Researcher: A phenylalanine sits on a helix at this site, with small hydrophobic residues nearby and charged ones around them. The target is a phosphoglycerate mutase family protein from Aspergillaceae, possibly just one domain.

Its sequence is: MGWFSDDSDQADAYNQVTQSPHKAELSHELLGAAASYEAMKAYEKHCAANGKPDTHAEAKELISGFAGVFLDRVIETKGLDYIDKKKAWREAQNHVEELVAEDNY

The starting 70-residue minibinder is: SKEEGIEFVKEMVELLKEEPEKGLELLKLYIKTSKKNRKQYIEMYEAAKAGDWDRVIKAENEIIEKIENQ

This is the structural model for those sequences.
């Protein structure tokens, strides 16, 4: 149902991150990909509840906001004190830009 | 799906409980971007800022009811 397929790199990253133990060694790239997948899923749920936004910019704001919340929660719950949130968020943004550019909003 | 929409609203309220600052930021985005339920999100935002959890739950129930009756 999501814009990323079930066998996409992003879906695989999401599964790895969510199945990882506390203090696992996770990269900024892996976290970014996982966050973008989760954000896409949250965006789909938002649209089901509230309707699709009118513009690419609004869609991007929503997806980026969801990705940020996911990253904050994962870093906190998995004890990833060594992770630079800005780097992980930038990696997520690369995937979000790709998603929105494909006119999937 | 209706089920996904209901899940979204419940997750939003749970976030608002657990991490109010993040919840309030997302509510502002929903008020700005939503095509449906904007009035209920405005009420939820105001209620959460006032610490009035009864009003937050009332707004949540109104949104869920609207989704179920689609």
């Amino acid at each position: 149902m999501g814009w990323f397929s079930d066998d996409s790199d992003q879906a695989d990253a999401y599964n790895q991150v969510t199945q990882s133990p506390h203090k696992a060694e996770l990269s900024h790239e892996l976290l970014g990909a996982a966050a973008s997948y989760e954000a896409m899923k949250a965006y789909e749920k938002h649209c089901a509840a509230n309707g699709k936004p009118d513009t690419h910019a609004e869609a991007k704001e929503l997806i980026s906001g969801f990705a940020g919340v996911f990253l904050d929660r994962v870093i906190e719950t998995k004890g990833l004190d060594y992770i630079d949130k800005k780097k992980a968020w930038r990696e997520a943004q690369n995937h979000v830009e790709e998603l929105v550019a494909e006119d999937n909003y | 799906s209706k089920e996904e929409g209901i899940e979204f609203v419940k997750e939003m309220v749970e976030l608002l409980k657990e991490e109010p600052e993040k919840g309030l930021e997302l509510l502002k985005l929903y008020i700005k971007t939503s095509k449906k339920n904007r009035k209920q999100y405005i009420e939820m935002y105001e209620a959460a800022k006032a610490g009035d959890w009864d009003r937050v739950i009332k707004a949540e129930n109104e949104i869920i009811e609207k989704i179920e009756n689609q």

How do they meet?

Modeller: All structures and binding outcomes here are computed, not measured. That phenylalanine, target Phe66, touches binder Phe8, Leu26 and Tyr30. Binder glutamates pair with target Lys45 and Arg73, while a binder loop and Tyr41 hydrogen-bond to target Asn50. Each variant makes its swaps in the binder, starting from the best design so far, and only improvements carry forward.

Researcher: Is the effect on affinity positive, negative or null with glutamine in place of Glu11 and methionine in place of Tyr41?

Modeller: Strongly negative, by prediction. Glu11 forms a salt bridge with target Lys45, and Tyr41 rests against and hydrogen-bonds to target Asn50. The swaps remove a charge and a hydroxyl, and either could matter, but the variant has no reliable placement to inspect.

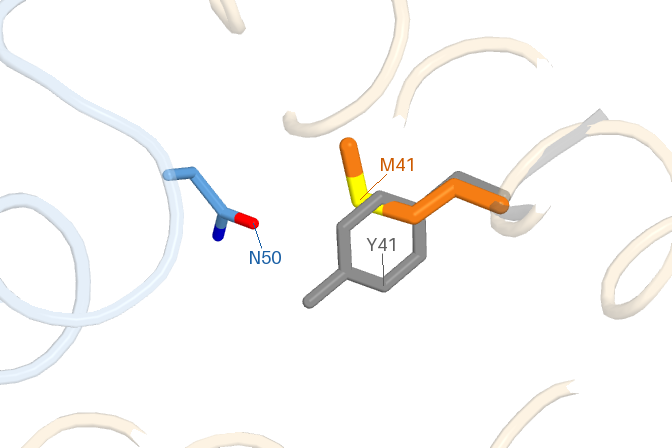
Methionine in place of binder Tyr41, with the old side chain gray, the new one orange and target Asn50 blue. Only one of the repeated predictions is pictured each time, with dashes for its possible hydrogen bonds; the text goes by what most predictions agree on, which may be fewer bonds.

Researcher: What's the verdict on glutamate in place of Leu26 and tryptophan in place of Tyr41?

Modeller: Unfavorable: weaker predicted binding. Leu26, on the second helix, lies against target Phe66 and Val69, where a charge is probably costly to bury. Tryptophan also changes the ring facing target Asn50. The new contacts are uncertain.

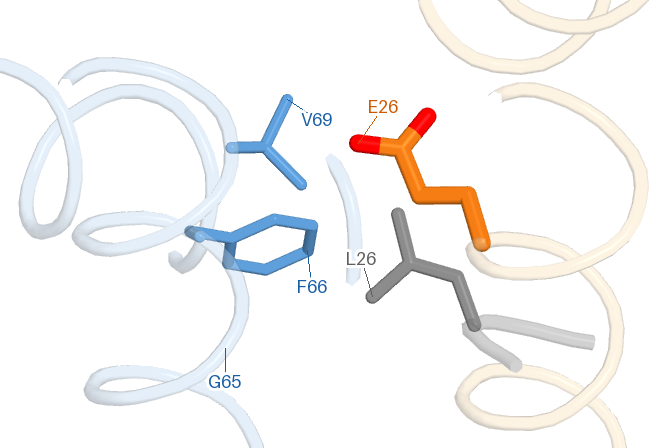
Glutamate in place of binder Leu26, with target Gly65, Phe66 and Val69.

Researcher: Do tyrosine in place of Glu18 and histidine in place of Tyr30 cost us any binding?

Modeller: Yes, a large loss is predicted. Glu18 pairs with target Arg73, and Tyr30 nestles against target His46, Leu62 and Phe66. The variant finds no convincing fit, perhaps because the charge pair is gone or because polar histidine suits that largely hydrophobic patch poorly.

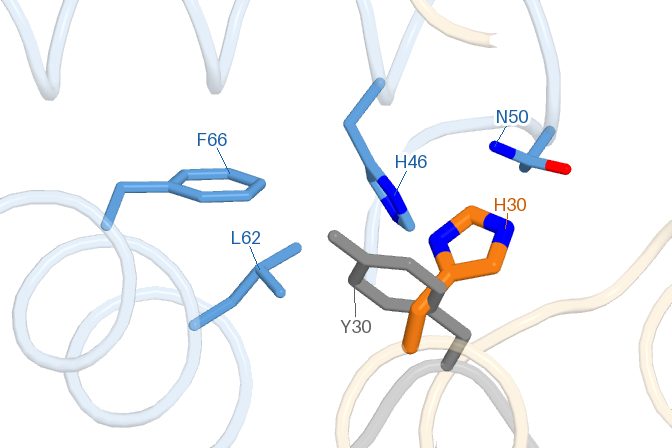
Histidine in place of binder Tyr30, with target His46, Leu62 and Phe66.

Researcher: Which way does affinity move with arginine in place of Glu7 and valine in place of Glu19?

Modeller: Down, in the prediction. Glu7 bridges to target Lys45 and Glu19 to target Arg73, and neither replacement keeps a steady contact. Binder Tyr30 and Ser34 also lose target His46. Removing Glu19's like charge near target Glu76 apparently doesn't compensate.

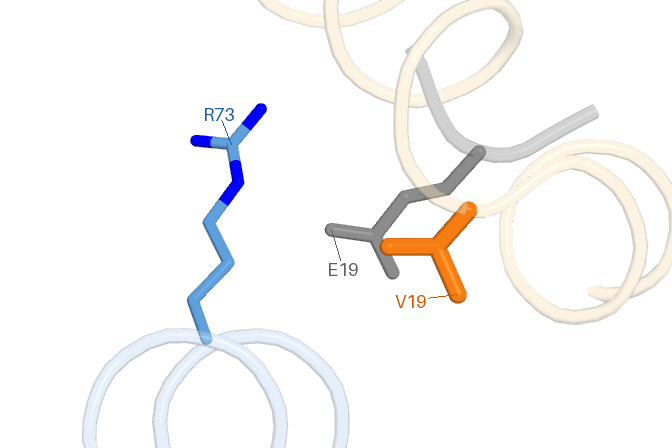
Valine in place of binder Glu19, with target Arg73.

Researcher: What's the binding verdict on valine in place of Glu7 and aspartate in place of Glu11?

Modeller: Unfavorable: modelled binding weakens. Both first-helix glutamates pair with target Lys45, and neither new residue holds it, although aspartate keeps the charge. Binder Lys35 picks up target Lys52, but contacts with target His46 and Ala49 are lost elsewhere.

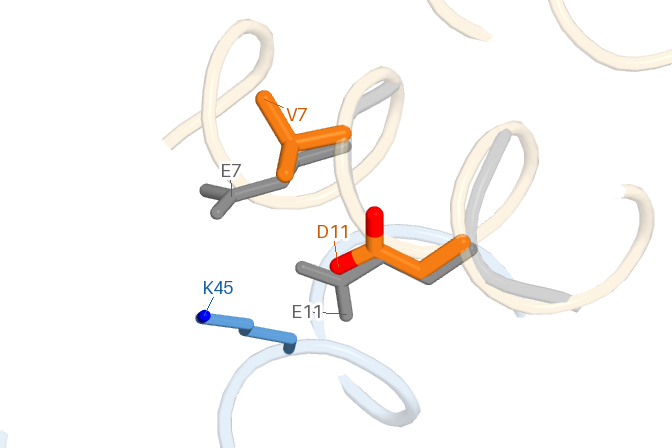
Valine in place of binder Glu7 and aspartate in place of Glu11, with target Lys45.

Researcher: Is there a cost to aspartate in place of Glu4 and lysine in place of the binder's Asp54?

Modeller: No, predicted binding improves, and both swaps carry forward. Glu4 only grazes target Lys45 and Ala48, whereas Asp4 settles against Lys45. Binder Lys22 also gains target Val69. Binder position 54, on the fourth helix, has no lasting contact either way, so the shorter acid is a plausible cause, though it isn't isolated.

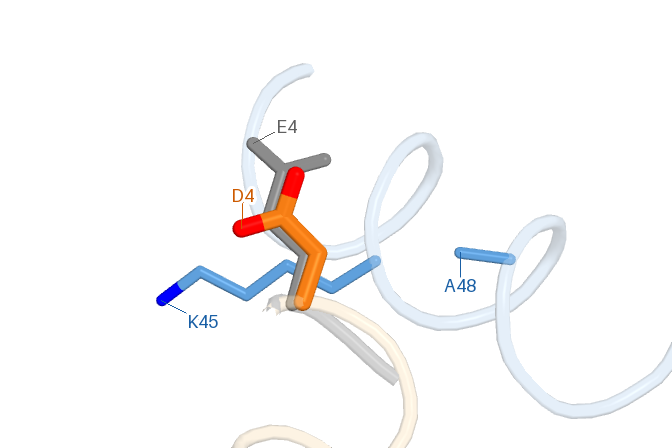
Aspartate in place of binder Glu4, with target Lys45 and Ala48.

Researcher: Are tryptophan in place of Phe8 and histidine in place of Tyr30 positive, negative or null for affinity?

Modeller: The computed effect is sharply negative. Phe8 fits among target Lys45, His46, Ala49 and Phe66, and Tyr30 shares His46 and Phe66. Tryptophan may crowd that space while histidine makes it more polar, but no dependable bound structure emerges.

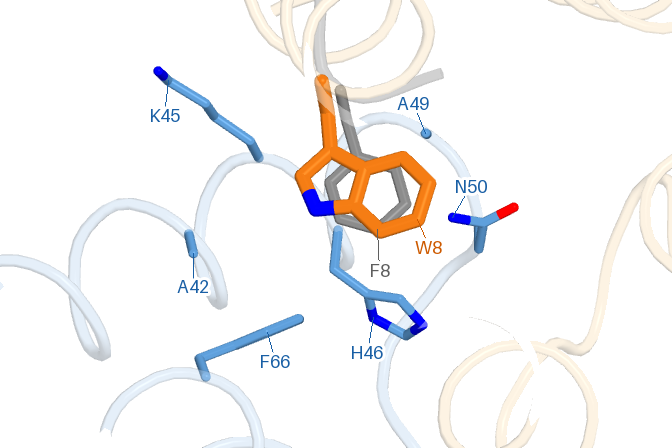
Tryptophan in place of binder Phe8, with target Lys45, His46, Ala49 and Phe66.

Researcher: What's the verdict on tryptophan in place of Glu7 and isoleucine in place of Glu11?

Modeller: Unfavorable: much weaker binding is expected. Both glutamates form salt bridges to target Lys45, which hydrophobic side chains cannot do. That probably explains it, though the variant's position is unresolved.

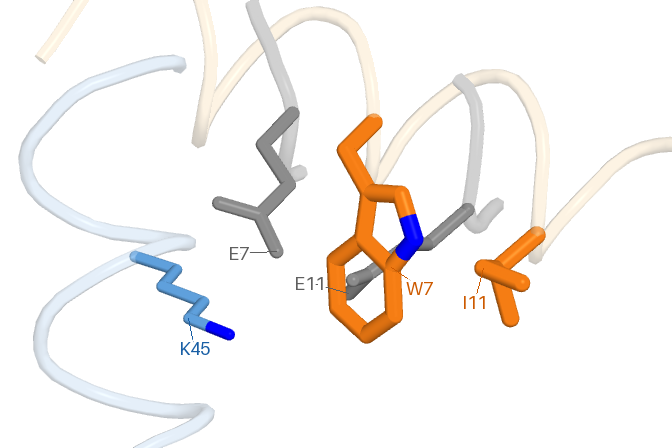
Tryptophan in place of binder Glu7 and isoleucine in place of Glu11, with target Lys45.

Researcher: Do we give up binding with leucine in place of Glu11 and tryptophan in place of Tyr41?

Modeller: Yes, the predicted loss is large. Leucine cannot reproduce Glu11's charge pairing with target Lys45, and tryptophan adds bulk where Tyr41 meets target Asn50. Without a trustworthy arrangement, the new contacts are unknown.

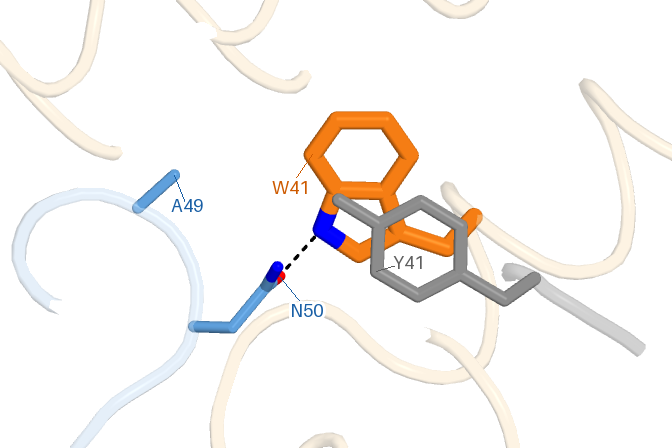
Tryptophan in place of binder Tyr41, with target Ala49 and Asn50.

Researcher: How does affinity respond to alanine in place of Leu15 and glutamate in place of Lys32?

Modeller: Very negatively, as modelled. In the best design so far, Leu15 touches target Val69 and Arg73, and Lys32 pairs with target Glu61. Alanine may leave a gap and glutamate may repel Glu61, though the variant cannot be placed with confidence.

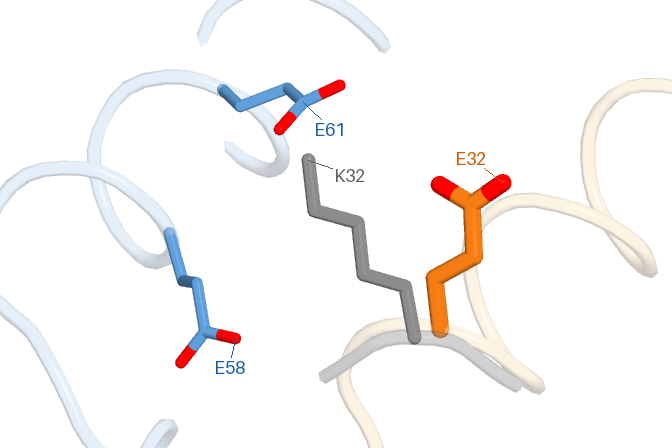
Glutamate in place of binder Lys32, with target Glu58 and Glu61.

Researcher: And the verdict on alanine in place of Glu11 with glutamate in place of Lys35?

Modeller: Unfavorable: computed binding is weaker. Ala11 loses target Lys45, and binder Glu7 lets go of it too. In the loop, Glu35 keeps the backbone hydrogen bond to target Asn50 and touches target Gly51, but lacks lysine's salt bridge to target Asp54. Lost charge pairing is a likely cause.

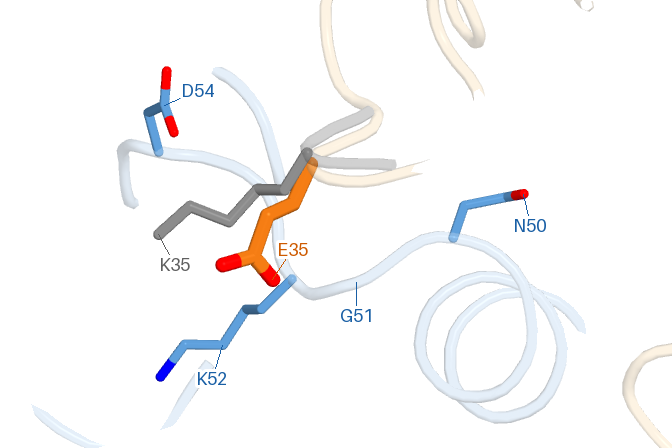
Glutamate in place of binder Lys35, with target Asn50, Gly51 and Asp54.

Researcher: Do tyrosine in place of Phe8 and aspartate in place of Glu11 cost anything?

Modeller: Yes, predicted binding falls. Tyr8 gains a hydrogen bond to target His46 but loses target Ala49, while Asp11 keeps the bridge to target Lys45 this time. Binder Leu15 and Lys22 come off target Val69, so the added hydroxyl may disturb the wider fit.

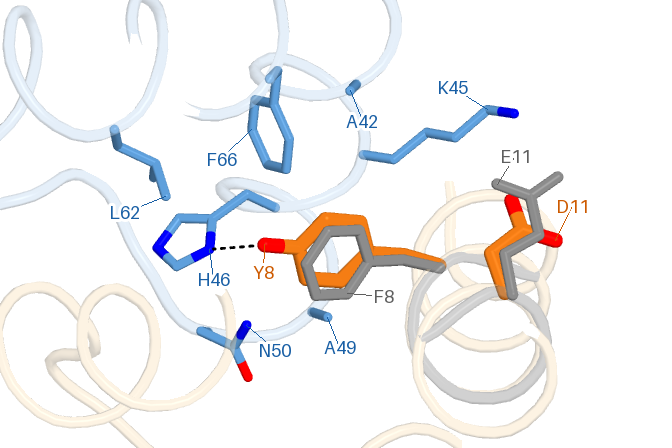
Tyrosine in place of binder Phe8 and aspartate in place of Glu11, with target Lys45, His46, Ala49 and Phe66.

Researcher: Positive, negative or null for glutamine in place of Leu26 and glutamate in place of Lys35?

Modeller: Null: predicted affinity is about the same, and neither swap is kept. Gln26 retains target Val69 but loses Phe66. Glu35 gives up the backbone bond to target Asn50 and puts a like charge near target Asp54. The contacts don't explain why this is tolerated.

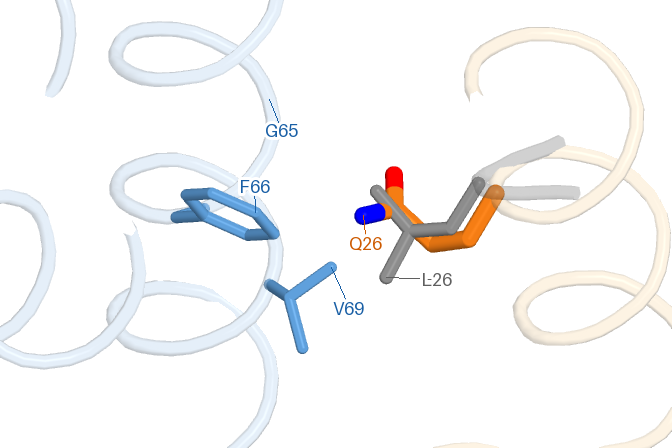
Glutamine in place of binder Leu26, with target Gly65, Phe66 and Val69.

Researcher: What's the verdict on tyrosine in place of Phe8 and glutamine in place of Glu18?

Modeller: Unfavorable: weaker binding is predicted. Tyr8 again gains a hydrogen bond to target His46 and loses Ala49. Neutral Gln18 drops the salt bridge to target Arg73, and binder Leu15 leaves target Val69 and Arg73, suggesting that this end of the first helix loosens.

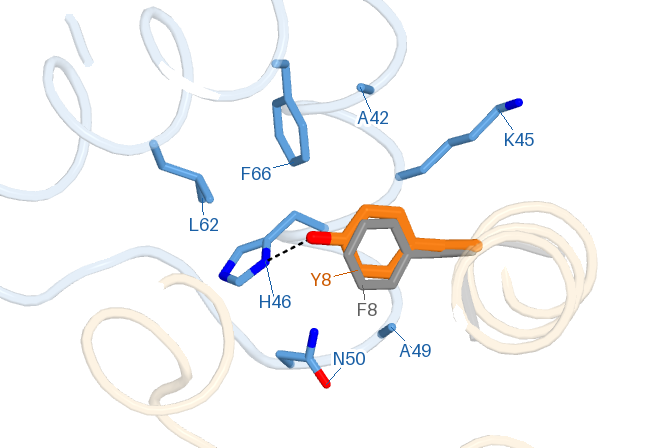
Tyrosine in place of binder Phe8, with target Lys45, His46, Ala49 and Phe66.

Researcher: Is any binding lost with tyrosine in place of Glu18 and glutamine in place of Tyr41?

Modeller: Yes, a great deal, by prediction. The swaps remove an acid paired with target Arg73 and the third-helix ring lying against target Asn50. Glutamine can hydrogen-bond but may be no substitute for that flat surface. The resulting complex is too uncertain to tell.

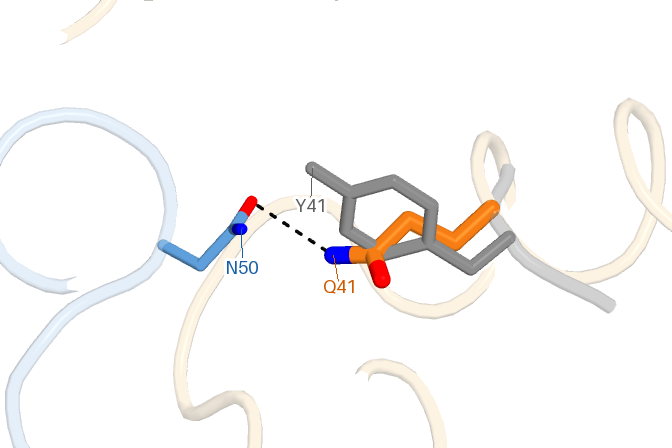
Glutamine in place of binder Tyr41, with target Asn50.

Researcher: What is the effect on affinity of tyrosine in place of Phe8 and tryptophan in place of Tyr41?

Modeller: Negative, as computed. Tyr8 keeps phenylalanine's contacts and adds the bond to target His46, while Trp41 still touches and hydrogen-bonds to target Asn50. The cost may lie elsewhere: binder Leu15 and Lys22 lose target Val69, and binder Tyr30 loses His46.

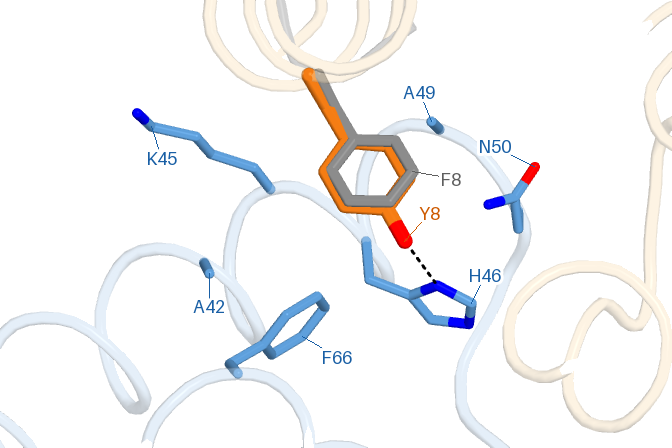
Tyrosine in place of binder Phe8, with target His46, Ala49, Asn50 and Phe66.

Researcher: What's the verdict on isoleucine in place of Phe8 and phenylalanine in place of Tyr30?

Modeller: Favorable: stronger predicted binding, and both swaps join the best design so far. Ile8 keeps target Lys45 and Phe66, leaves His46 and Ala49, and reaches Ala42. Phe30 keeps target His46, Leu62 and Phe66. Binder Thr33 gains a hydrogen bond to His46 and touches target Pro53, although some packing on target Val69 and Arg73 goes. Trimming these side chains may let the central patch settle better, but neither swap can be credited alone.

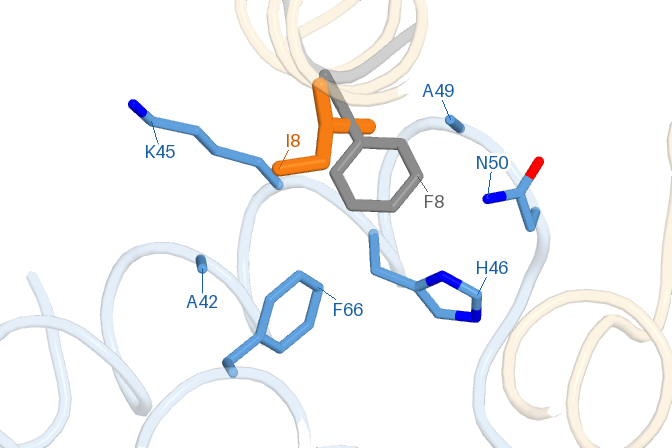
Isoleucine in place of binder Phe8, with target Ala42, Lys45, His46 and Phe66.

Researcher: Do alanine in place of Ser1 and methionine in place of Lys35 cost us anything?

Modeller: Yes, modelled binding drops. Binder position 1 only brushes target Ala48 either way. Met35 keeps the backbone bond to target Asn50 and the packing on target Gly51 and Asp54, but loses the salt bridge. That may contribute, although the earlier tolerance of Glu35 alongside Gln26 suggests the bridge isn't always needed.

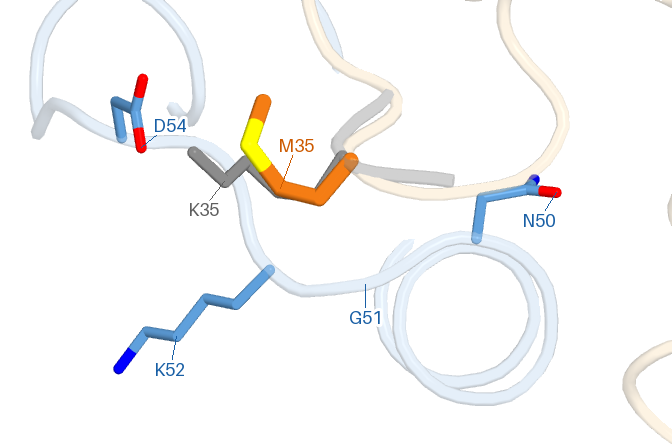
Methionine in place of binder Lys35, with target Asn50, Gly51 and Asp54.

Researcher: Which design comes out best overall?

Modeller: The one with aspartate in place of Glu4, isoleucine in place of Phe8, phenylalanine in place of Tyr30 and lysine in place of binder Asp54. It is predicted to bind far better than the start, with a confidently modelled interface.

Its sequence is: SKEDGIEIVKEMVELLKEEPEKGLELLKLFIKTSKKNRKQYIEMYEAAKAGDWKRVIKAENEIIEKIENQ

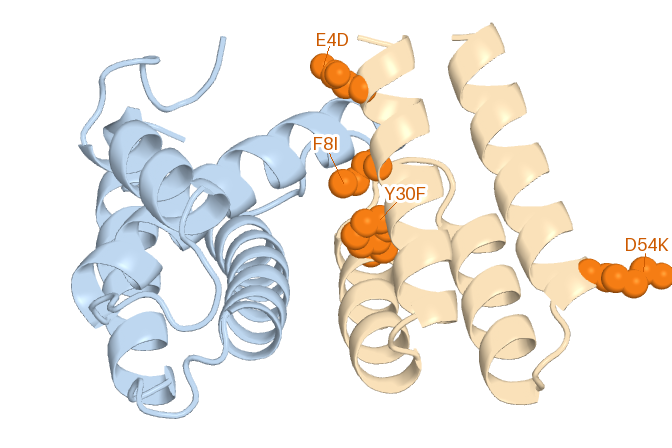
The whole final complex, with the target pale blue, the binder pale orange and side chains that differ from the start as orange spheres.

Researcher: So what does this target want from a binder?

Modeller: The predictions favor hydrophobic side chains around target Phe66 and Leu62, supplied by binder Ile8, Leu26, Leu29 and Phe30. At the rim they favor complementary charges: binder Asp4 and Glu7 by target Lys45, Lys32 by target Glu61 and, less consistently, Lys35 by target Asp54. Hydrogen bonds complete the interface, from binder Thr33 to target His46, and from Tyr41 and the loop of Lys35 to Asn37 to target Asn50.

Because the swaps come in pairs, the cautions are inferences. Every variant replacing binder Glu11 or Glu18 fares worse, though their salt bridges don't show in the final interface. The predictions also argue against replacing Tyr41, against histidine at binder position 30, and against acids at 26 or 32. At position 8 they favor a compact hydrophobic side chain over tryptophan or tyrosine, even when tyrosine adds a hydrogen bond.